User: What is the target?

Advisor: It is a lipoyl-binding domain-containing protein from Anaerolineales, possibly just one domain of the full protein.

User: Here is the target sequence: MIWLNGRTHQYERVLPRGGGAASLDVSLSATIPAVVADILVNVGDQVQDGDKLILLESMKMVIPIQAPYSGTVSAINCQKGESVQAGTPLIELDET

And here is the starting design, an 86-residue minibinder: SEAEQERVMREMPEEAMRHLLYRPFGSPENADMALRRVRTDPEARREFYEYLLFIARNGGRVRLPSGLIMDFRAVGDSLEFEVRRQ

This is the structural model for those sequences.
């Protein structure tokens, strides 16, 4: 059996360029397959950097999705109880 | 399958499992708690297996701090991986 030797990208804790834009997109997406356990905000809500927006559950553990900057919730792309895959965008935030 | 999930738990280095769990859970302590859940709870183990399948389908290589490289490959719904040194 031949292993698939294609190049792969692994998520890094540090962005490739160290900029904020790519990090911001990842911060508002599911990082691991999970169930949406709770949605703590509504469209139109003002949030601060670090505020918890959505709680995910995976492996019997809660994973908070936190605002990467202050802003207004412009869209919520998931529902409580929904199973989401890694990489799924969950919420959109307009930076203030 | 449950048998595949148990095989992965037996064969995967603990270092690799902790590393893979560190990213989504954000700290060494949370990664350890998740690992304990994966070891003791069949549903958590299934969710971890699904995570590994996602990794394998999206390019499949993980470099560990120790210098080991894991290559993951999905064959249908089955997971294969190889551990080697860089």
């Amino acid at each position: 059996m031949i292993w698939l030797n294609g190049r792969t990208h692994q998520y890094e804790r540090v962005l490739p360029r160290g900029g904020g834009a790519a990090s911001l997109d990842v911060s508002l997406s599911a990082t691991i397959p999970a169930v949406v356990a709770d949605i703590l905000v509504n469209v139109g809500d003002q949030v601060q950097d670090g505020d918890k927006l959505i709680l995910l559950e995976s492996m019997k553990m809660v994973i908070p999705i936190q605002a990467p900057y202050s802003g207004t919730v412009s869209a919520i792309n998931c529902q409580k109880g929904e199973s989401v895959q890694a990489g799924t965008p969950l919420i959109e935030l307009d930076e203030t | 399958s449950e048998a595949e999930q148990e095989r992965v738990m037996r064969e995967m280095p603990e270092e690799a499992m902790r590393h893979l769990l560190y990213r989504p859970f954000g700290s060494p302590e949370n990664a350890d708690m998740a690992l304990r859940r994966v070891r003791t709870d069949p549903e958590a183990r299934r969710e971890f297996y699904e995570y590994l399948l996602f990794i394998a389908r999206n390019g499949g290589r993980v470099r560990l701090p120790s210098g080991l490289i894991m290559d993951f490959r999905a064959v249908g719904d089955s997971l294969e991986f190889e551990v080697r040194r860089q």

Where does it sit?

Advisor: Mainly on the target's M59, K60, M61 and I63, a loop running into a strand, and on the nearby loop residues I32, P33 and A86. Apart from the lysine, these are nonpolar, and the binder meets them mostly with helices 2, 3 and 4. All structures and binding effects here are computed predictions, not measurements.

User: What does A34R, in the binder's helix 3, do in the first round?

Advisor: It is predicted to weaken binding. The alanine only grazes the target's M61, and with arginine the complex can no longer be modelled with confidence. A long, charged side chain probably fits poorly beside that methionine. The starting sequence remains the working design.

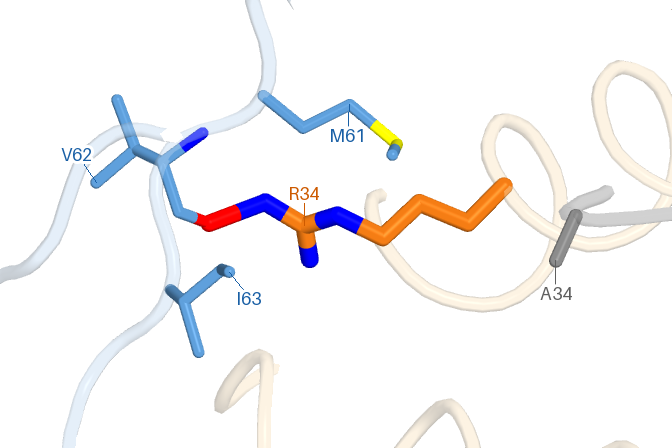
A34R near target M61, V62 and I63, with the old side chain in gray, the new one in orange and target residues in blue. Throughout, dashed lines are the polar contacts of just the one model drawn; only those that persist from model to model count as bonds in the text.

User: What about V38T, in the same helix?

Advisor: It is predicted to be tolerated, with no real gain, and is not kept. Threonine has nearly the shape of valine and rests against the target's M59 just as valine does. As the binder repositions, its F25 gains contact with target I32 and S58, while its E47 stops leaning on M59.

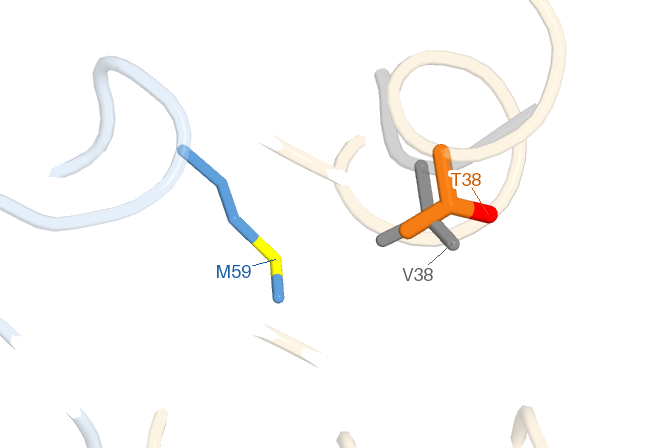
V38T beside target M59, with the old binder overlaid on the new pose.

User: And M33Y, also in helix 3?

Advisor: Computed binding goes down, so the methionine stays. It lies against the target's M61, whereas the tyrosine variant has no reliable placement. A flexible methionine can mold itself around another in a way that a rigid ring with a polar tip may not.

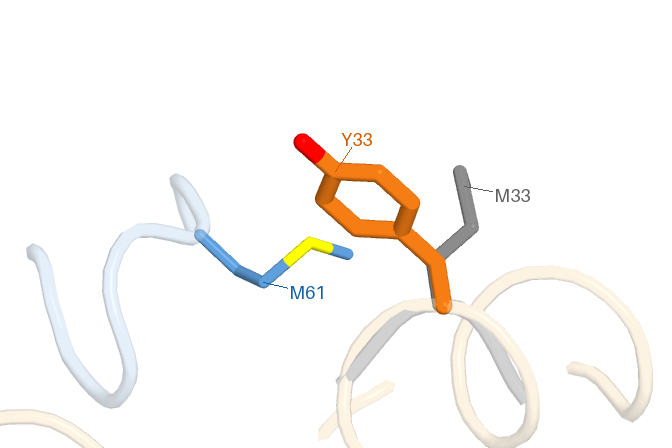
M33Y beside target M61, with the variant overlaid on the earlier pose.

User: How does V38A fare?

Advisor: It comes out ahead in the prediction and becomes the working design. Alanine only brushes the target's M59, but the binder resettles so that its A34 reaches M59 and its F25 reaches target I32. Since the valine-sized threonine makes no difference, the benefit plausibly comes from removing bulk and letting neighboring residues approach.

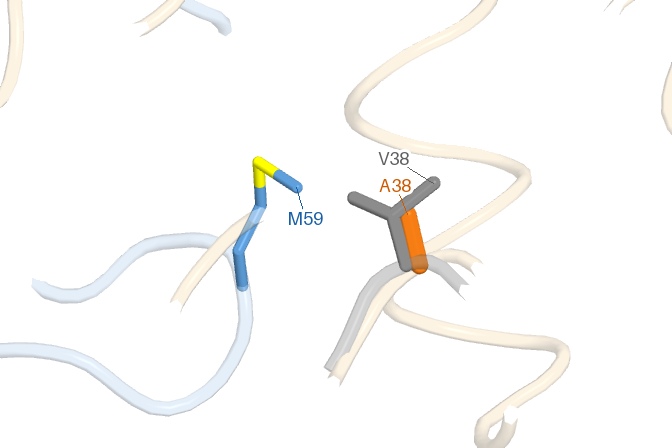
V38A beside target M59, with the old binder overlaid on the new pose.

User: What happens with L21K/Y22L/R23M, in helix 2?

Advisor: This variant scores far below the working design and is dropped, with no dependable model of its complex. Beforehand, binder L21 sits against target M59, Y22 has no consistent partner, and R23 skims target V26. Placing a charge against M59 is the likeliest problem, though the three mutations cannot be separated.

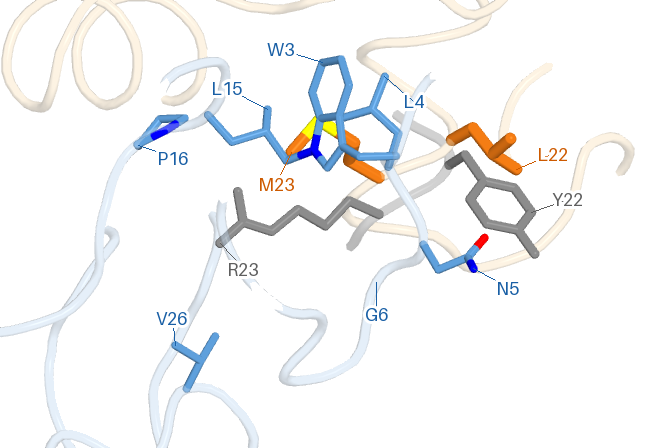
Y22L and R23M overlaid on the earlier pose, with target residues including W3, L4 and V26.

User: What does F54Y do in helix 4?

Advisor: Computed binding is essentially unchanged, and phenylalanine stays. Both rings lie over the target's A86 and G87, despite some movement of the binder. Such small residues can offer a shallow surface for an aromatic ring, and the added hydroxyl seems neither to help nor to interfere.

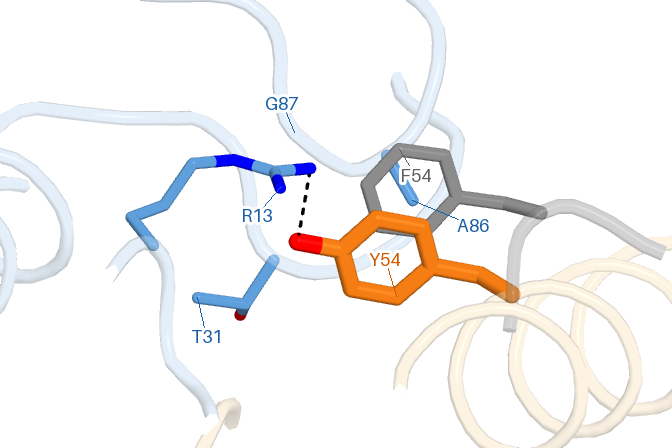
F54Y with target R13, T31, A86 and G87.

User: And Y51N, one turn earlier in that helix?

Advisor: It is predicted to be highly damaging and is discarded. In the working design the tyrosine covers the target's T31 and I32, and with asparagine no trustworthy complex emerges. A short, polar amide probably cannot replace the broad surface that the ring presents to this loop.

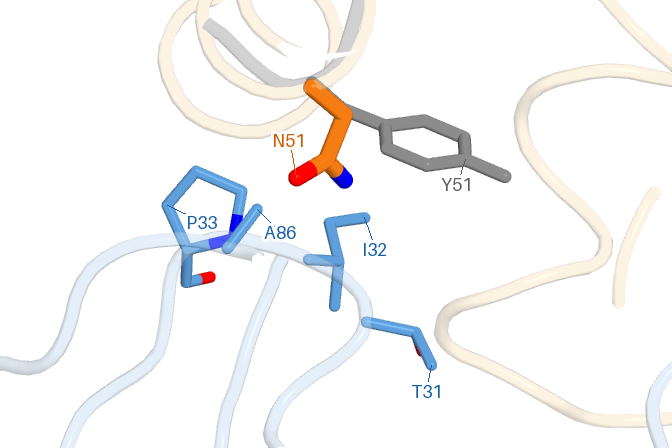
Y51N overlaid on the earlier pose, with target T31, I32, P33 and A86.

User: What about R61F, in the binder's first strand?

Advisor: It comes out behind in the prediction, so arginine stays. The arginine has no lasting target contact in the working design, and phenylalanine only grazes target L15 as the binder shifts. These contacts do not explain the loss, although a largely exposed hydrophobic ring is generally unfavorable.

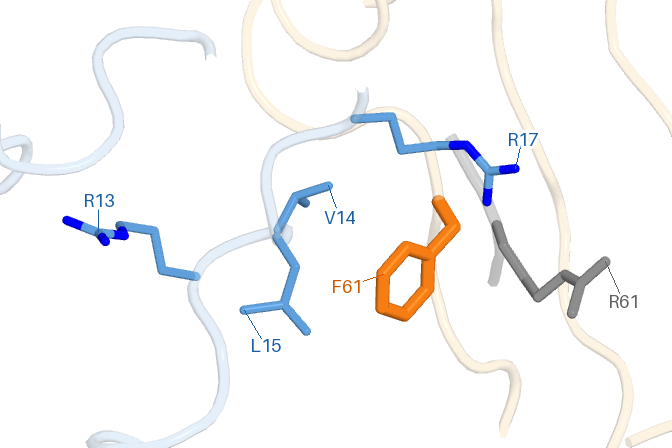
R61F near target R13, V14, L15 and R17.

User: How does R37F, in helix 3, turn out?

Advisor: It is predicted to strengthen binding and is carried forward. Arginine touches the target's K60 and hydrogen-bonds to its backbone. Phenylalanine gives up that bond but spreads across target M59, K60 and M61, and in the adjusted complex binder D41 gains contact with K60. The ring probably suits the two methionines and the lysine's hydrocarbon stem, while removing a positive charge from beside another.

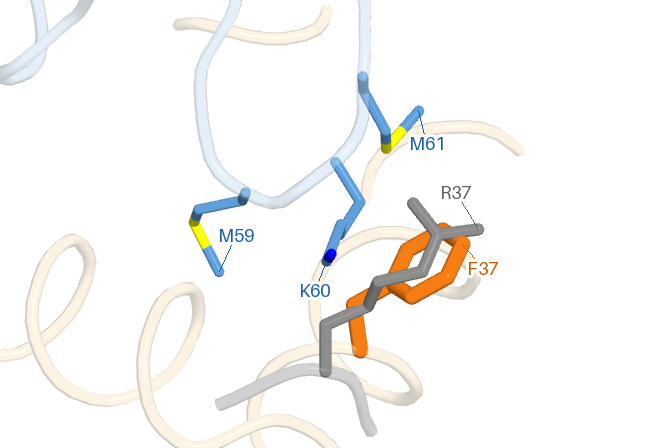
R37F with target M59, K60 and M61.

User: And I55L, in helix 4?

Advisor: Computed binding goes up, and leucine joins the working design. Isoleucine makes only glancing contact with the target's L15, and leucine has no regular partner there, so direct contacts offer no explanation. The binder does move, and leucine generally suits a helix better than isoleucine, so the effect may be indirect.

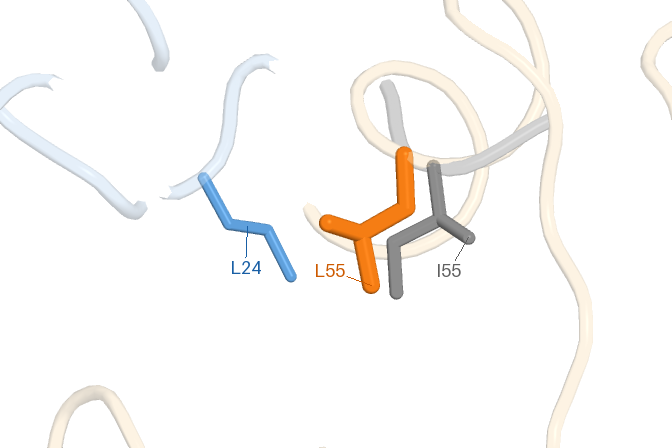
I55L near target L24, with the old binder overlaid on the new pose.

User: What does A44S do, near the other end of that helix?

Advisor: It scores about level with the working design and is not adopted. Serine, still small, keeps alanine's contact with the target's M59. The binder's shift brings its P24 against target I32 but draws its D41 away from target K60, changes that may offset each other.

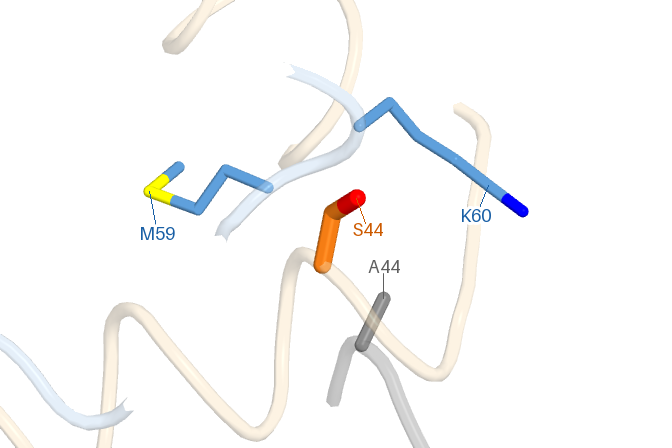
A44S beside target M59 and K60.

User: What about R23Q, in helix 2?

Advisor: The prediction shows no real difference, so arginine remains. In the current working design it lies against the target's Y11 and hydrogen-bonds to it. Glutamine keeps the contact without the bond, in a shifted complex, which suggests that this bond contributes little.

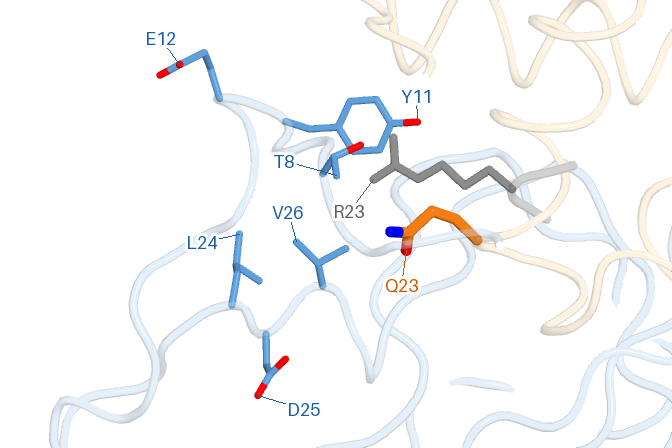
R23Q with target residues including Y11, E12 and V26.

User: How does R23N/F25Y/E47L fare?

Advisor: The combination is predicted to weaken binding and is set aside. Binder N23 touches target Y11 without arginine's hydrogen bond. Y25 retains target M59, M61 and I63 and bonds to the backbone of S58, but loses I32. L47 contacts target P33 and M59 but cannot make glutamate's hydrogen bond to the M59 backbone.

The binder also moves, taking its A34 and F37 off M59. The disturbance around that methionine may be the cost, but no single mutation can be blamed.

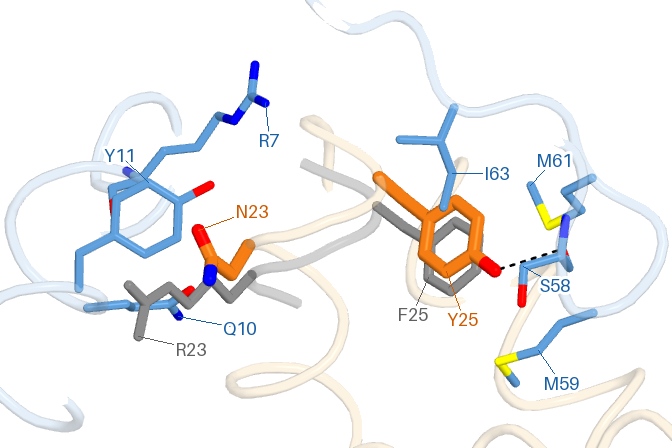
R23N and F25Y with target residues including Y11, S58, M59, M61 and I63.

User: And G26A/S27D/F54L?

Advisor: Computed binding goes down sharply, so none is kept. Binder loop positions 26 and 27 have no persistent target contact before or after. At position 54, leucine touches target T31 instead of covering A86 and G87, and the displaced binder loses the contact between its F25 and target I32. Losing the ring could matter, given that tyrosine is tolerated there, but replacing a glycine could also strain the loop.

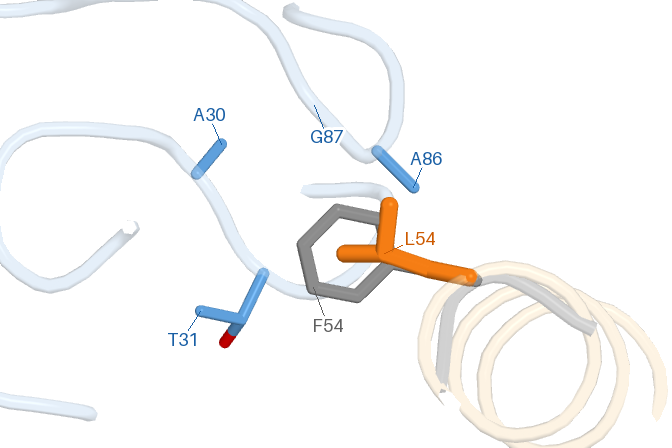
F54L with target A30, T31, A86 and G87, with the old binder overlaid on the new pose.

User: What happens with Y22E/P24Y, in helix 2?

Advisor: The pair falls far behind in the prediction and is dropped. In the working design, binder Y22 now rests on target W3 and hydrogen-bonds to its backbone, while P24 lightly touches target T31 and I63. The variant cannot be placed reliably. Glutamate may forfeit the aromatic contact, or tyrosine may be too bulky at position 24, or both.

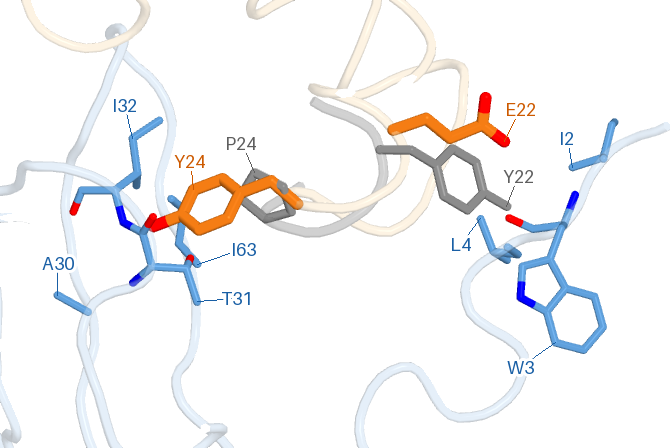
Y22E and P24Y overlaid on the earlier pose, with target residues including W3, T31, I32 and I63.

User: What about P24L/F37R/R61K?

Advisor: Together they are predicted to be advantageous, and all three enter the working design. Binder L24 nestles against target I32 and I63, where proline makes only faint contact with T31 and I63. R37 trades the ring's contacts for hydrogen bonds to the backbone of target M59 and K60, and binder K61 just brushes target V14.

In the new arrangement, binder E47 gains target I32 and M59, and F54 gains target V26, while binder F25 leaves I32 and D41 leaves K60. Leucine meeting two isoleucines is an appealing explanation, but this round does not isolate it.

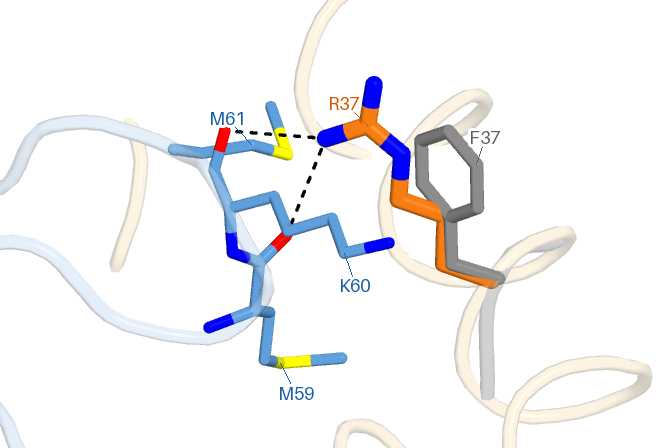
F37R with target M59, K60 and M61, with the old binder overlaid on the new pose.

User: And E15W, in helix 2?

Advisor: It is predicted to be tolerated but brings no gain, so glutamate stays. Neither side chain engages the target consistently. The binder shifts and its H19 and P65 meet target W3, apparently to no net benefit.

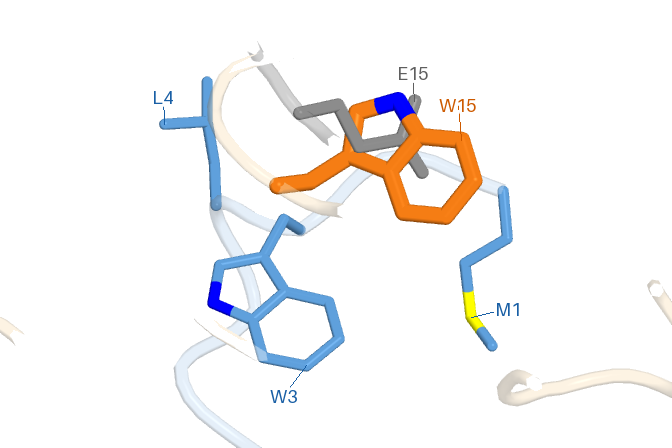
E15W near target M1, W3 and L4.

User: How does R37F/P65N turn out?

Advisor: It scores above the working design and replaces it. Phenylalanine exchanges arginine's backbone hydrogen bonds for contact with target K60 and M61, and binder D41 returns to K60 as the complex adjusts. Binder loop position 65 has no stable target contact as either residue. The earlier gain from R37F alone makes the ring the likely contributor, although P65N may play a part.

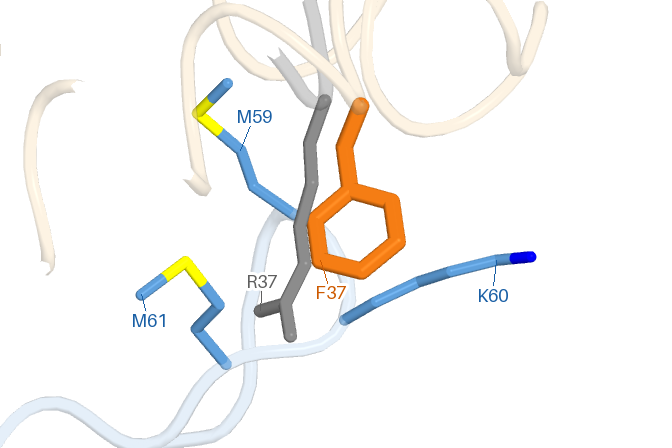
R37F beside target M59, K60 and M61.

User: Which design is best overall?

Advisor: The one just reached, carrying P24L/R37F/V38A/I55L/R61K/P65N. Its predicted binding is far above that of the starting design, and its interface is modelled with confidence.

Its sequence is: SEAEQERVMREMPEEAMRHLLYRLFGSPENADMALRFARTDPEARREFYEYLLFLARNGGKVRLNSGLIMDFRAVGDSLEFEVRRQ

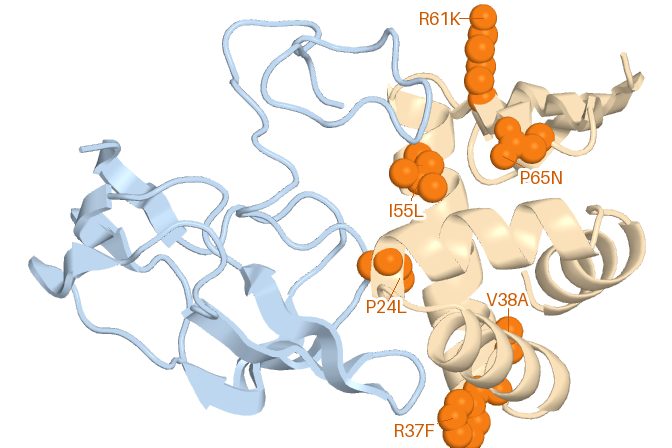
The whole final complex, with the target in pale blue, the binder in pale orange and side chains that differ from the start as orange spheres.

User: So what does this target want from a binder?

Advisor: The predictions favor a hydrophobic cradle around the target's two methionines. Binder L21, F25, A44 and F48 surround M59, while F25, N30, M33 and F37 meet M61. Position 37 does well with an aromatic ring, position 33 prefers methionine to tyrosine, and position 38 does best small. Polar contacts accompany this core: binder D41 forms a salt bridge with target K60, and E47 hydrogen-bonds to the M59 backbone.

Next to that, the favored design has a leucine at binder position 24 against target I32 and I63, a tyrosine at 51 over target T31 and I32, and an aromatic ring at 54 over target A86 and G87.

The predictions argue against arginine at binder position 34, a small polar residue at 51 and phenylalanine at 61. Lysine at 21, glutamate at 22, tyrosine at 24 and leucine at 47 or 54 also deserve caution, though each appears only alongside other mutations.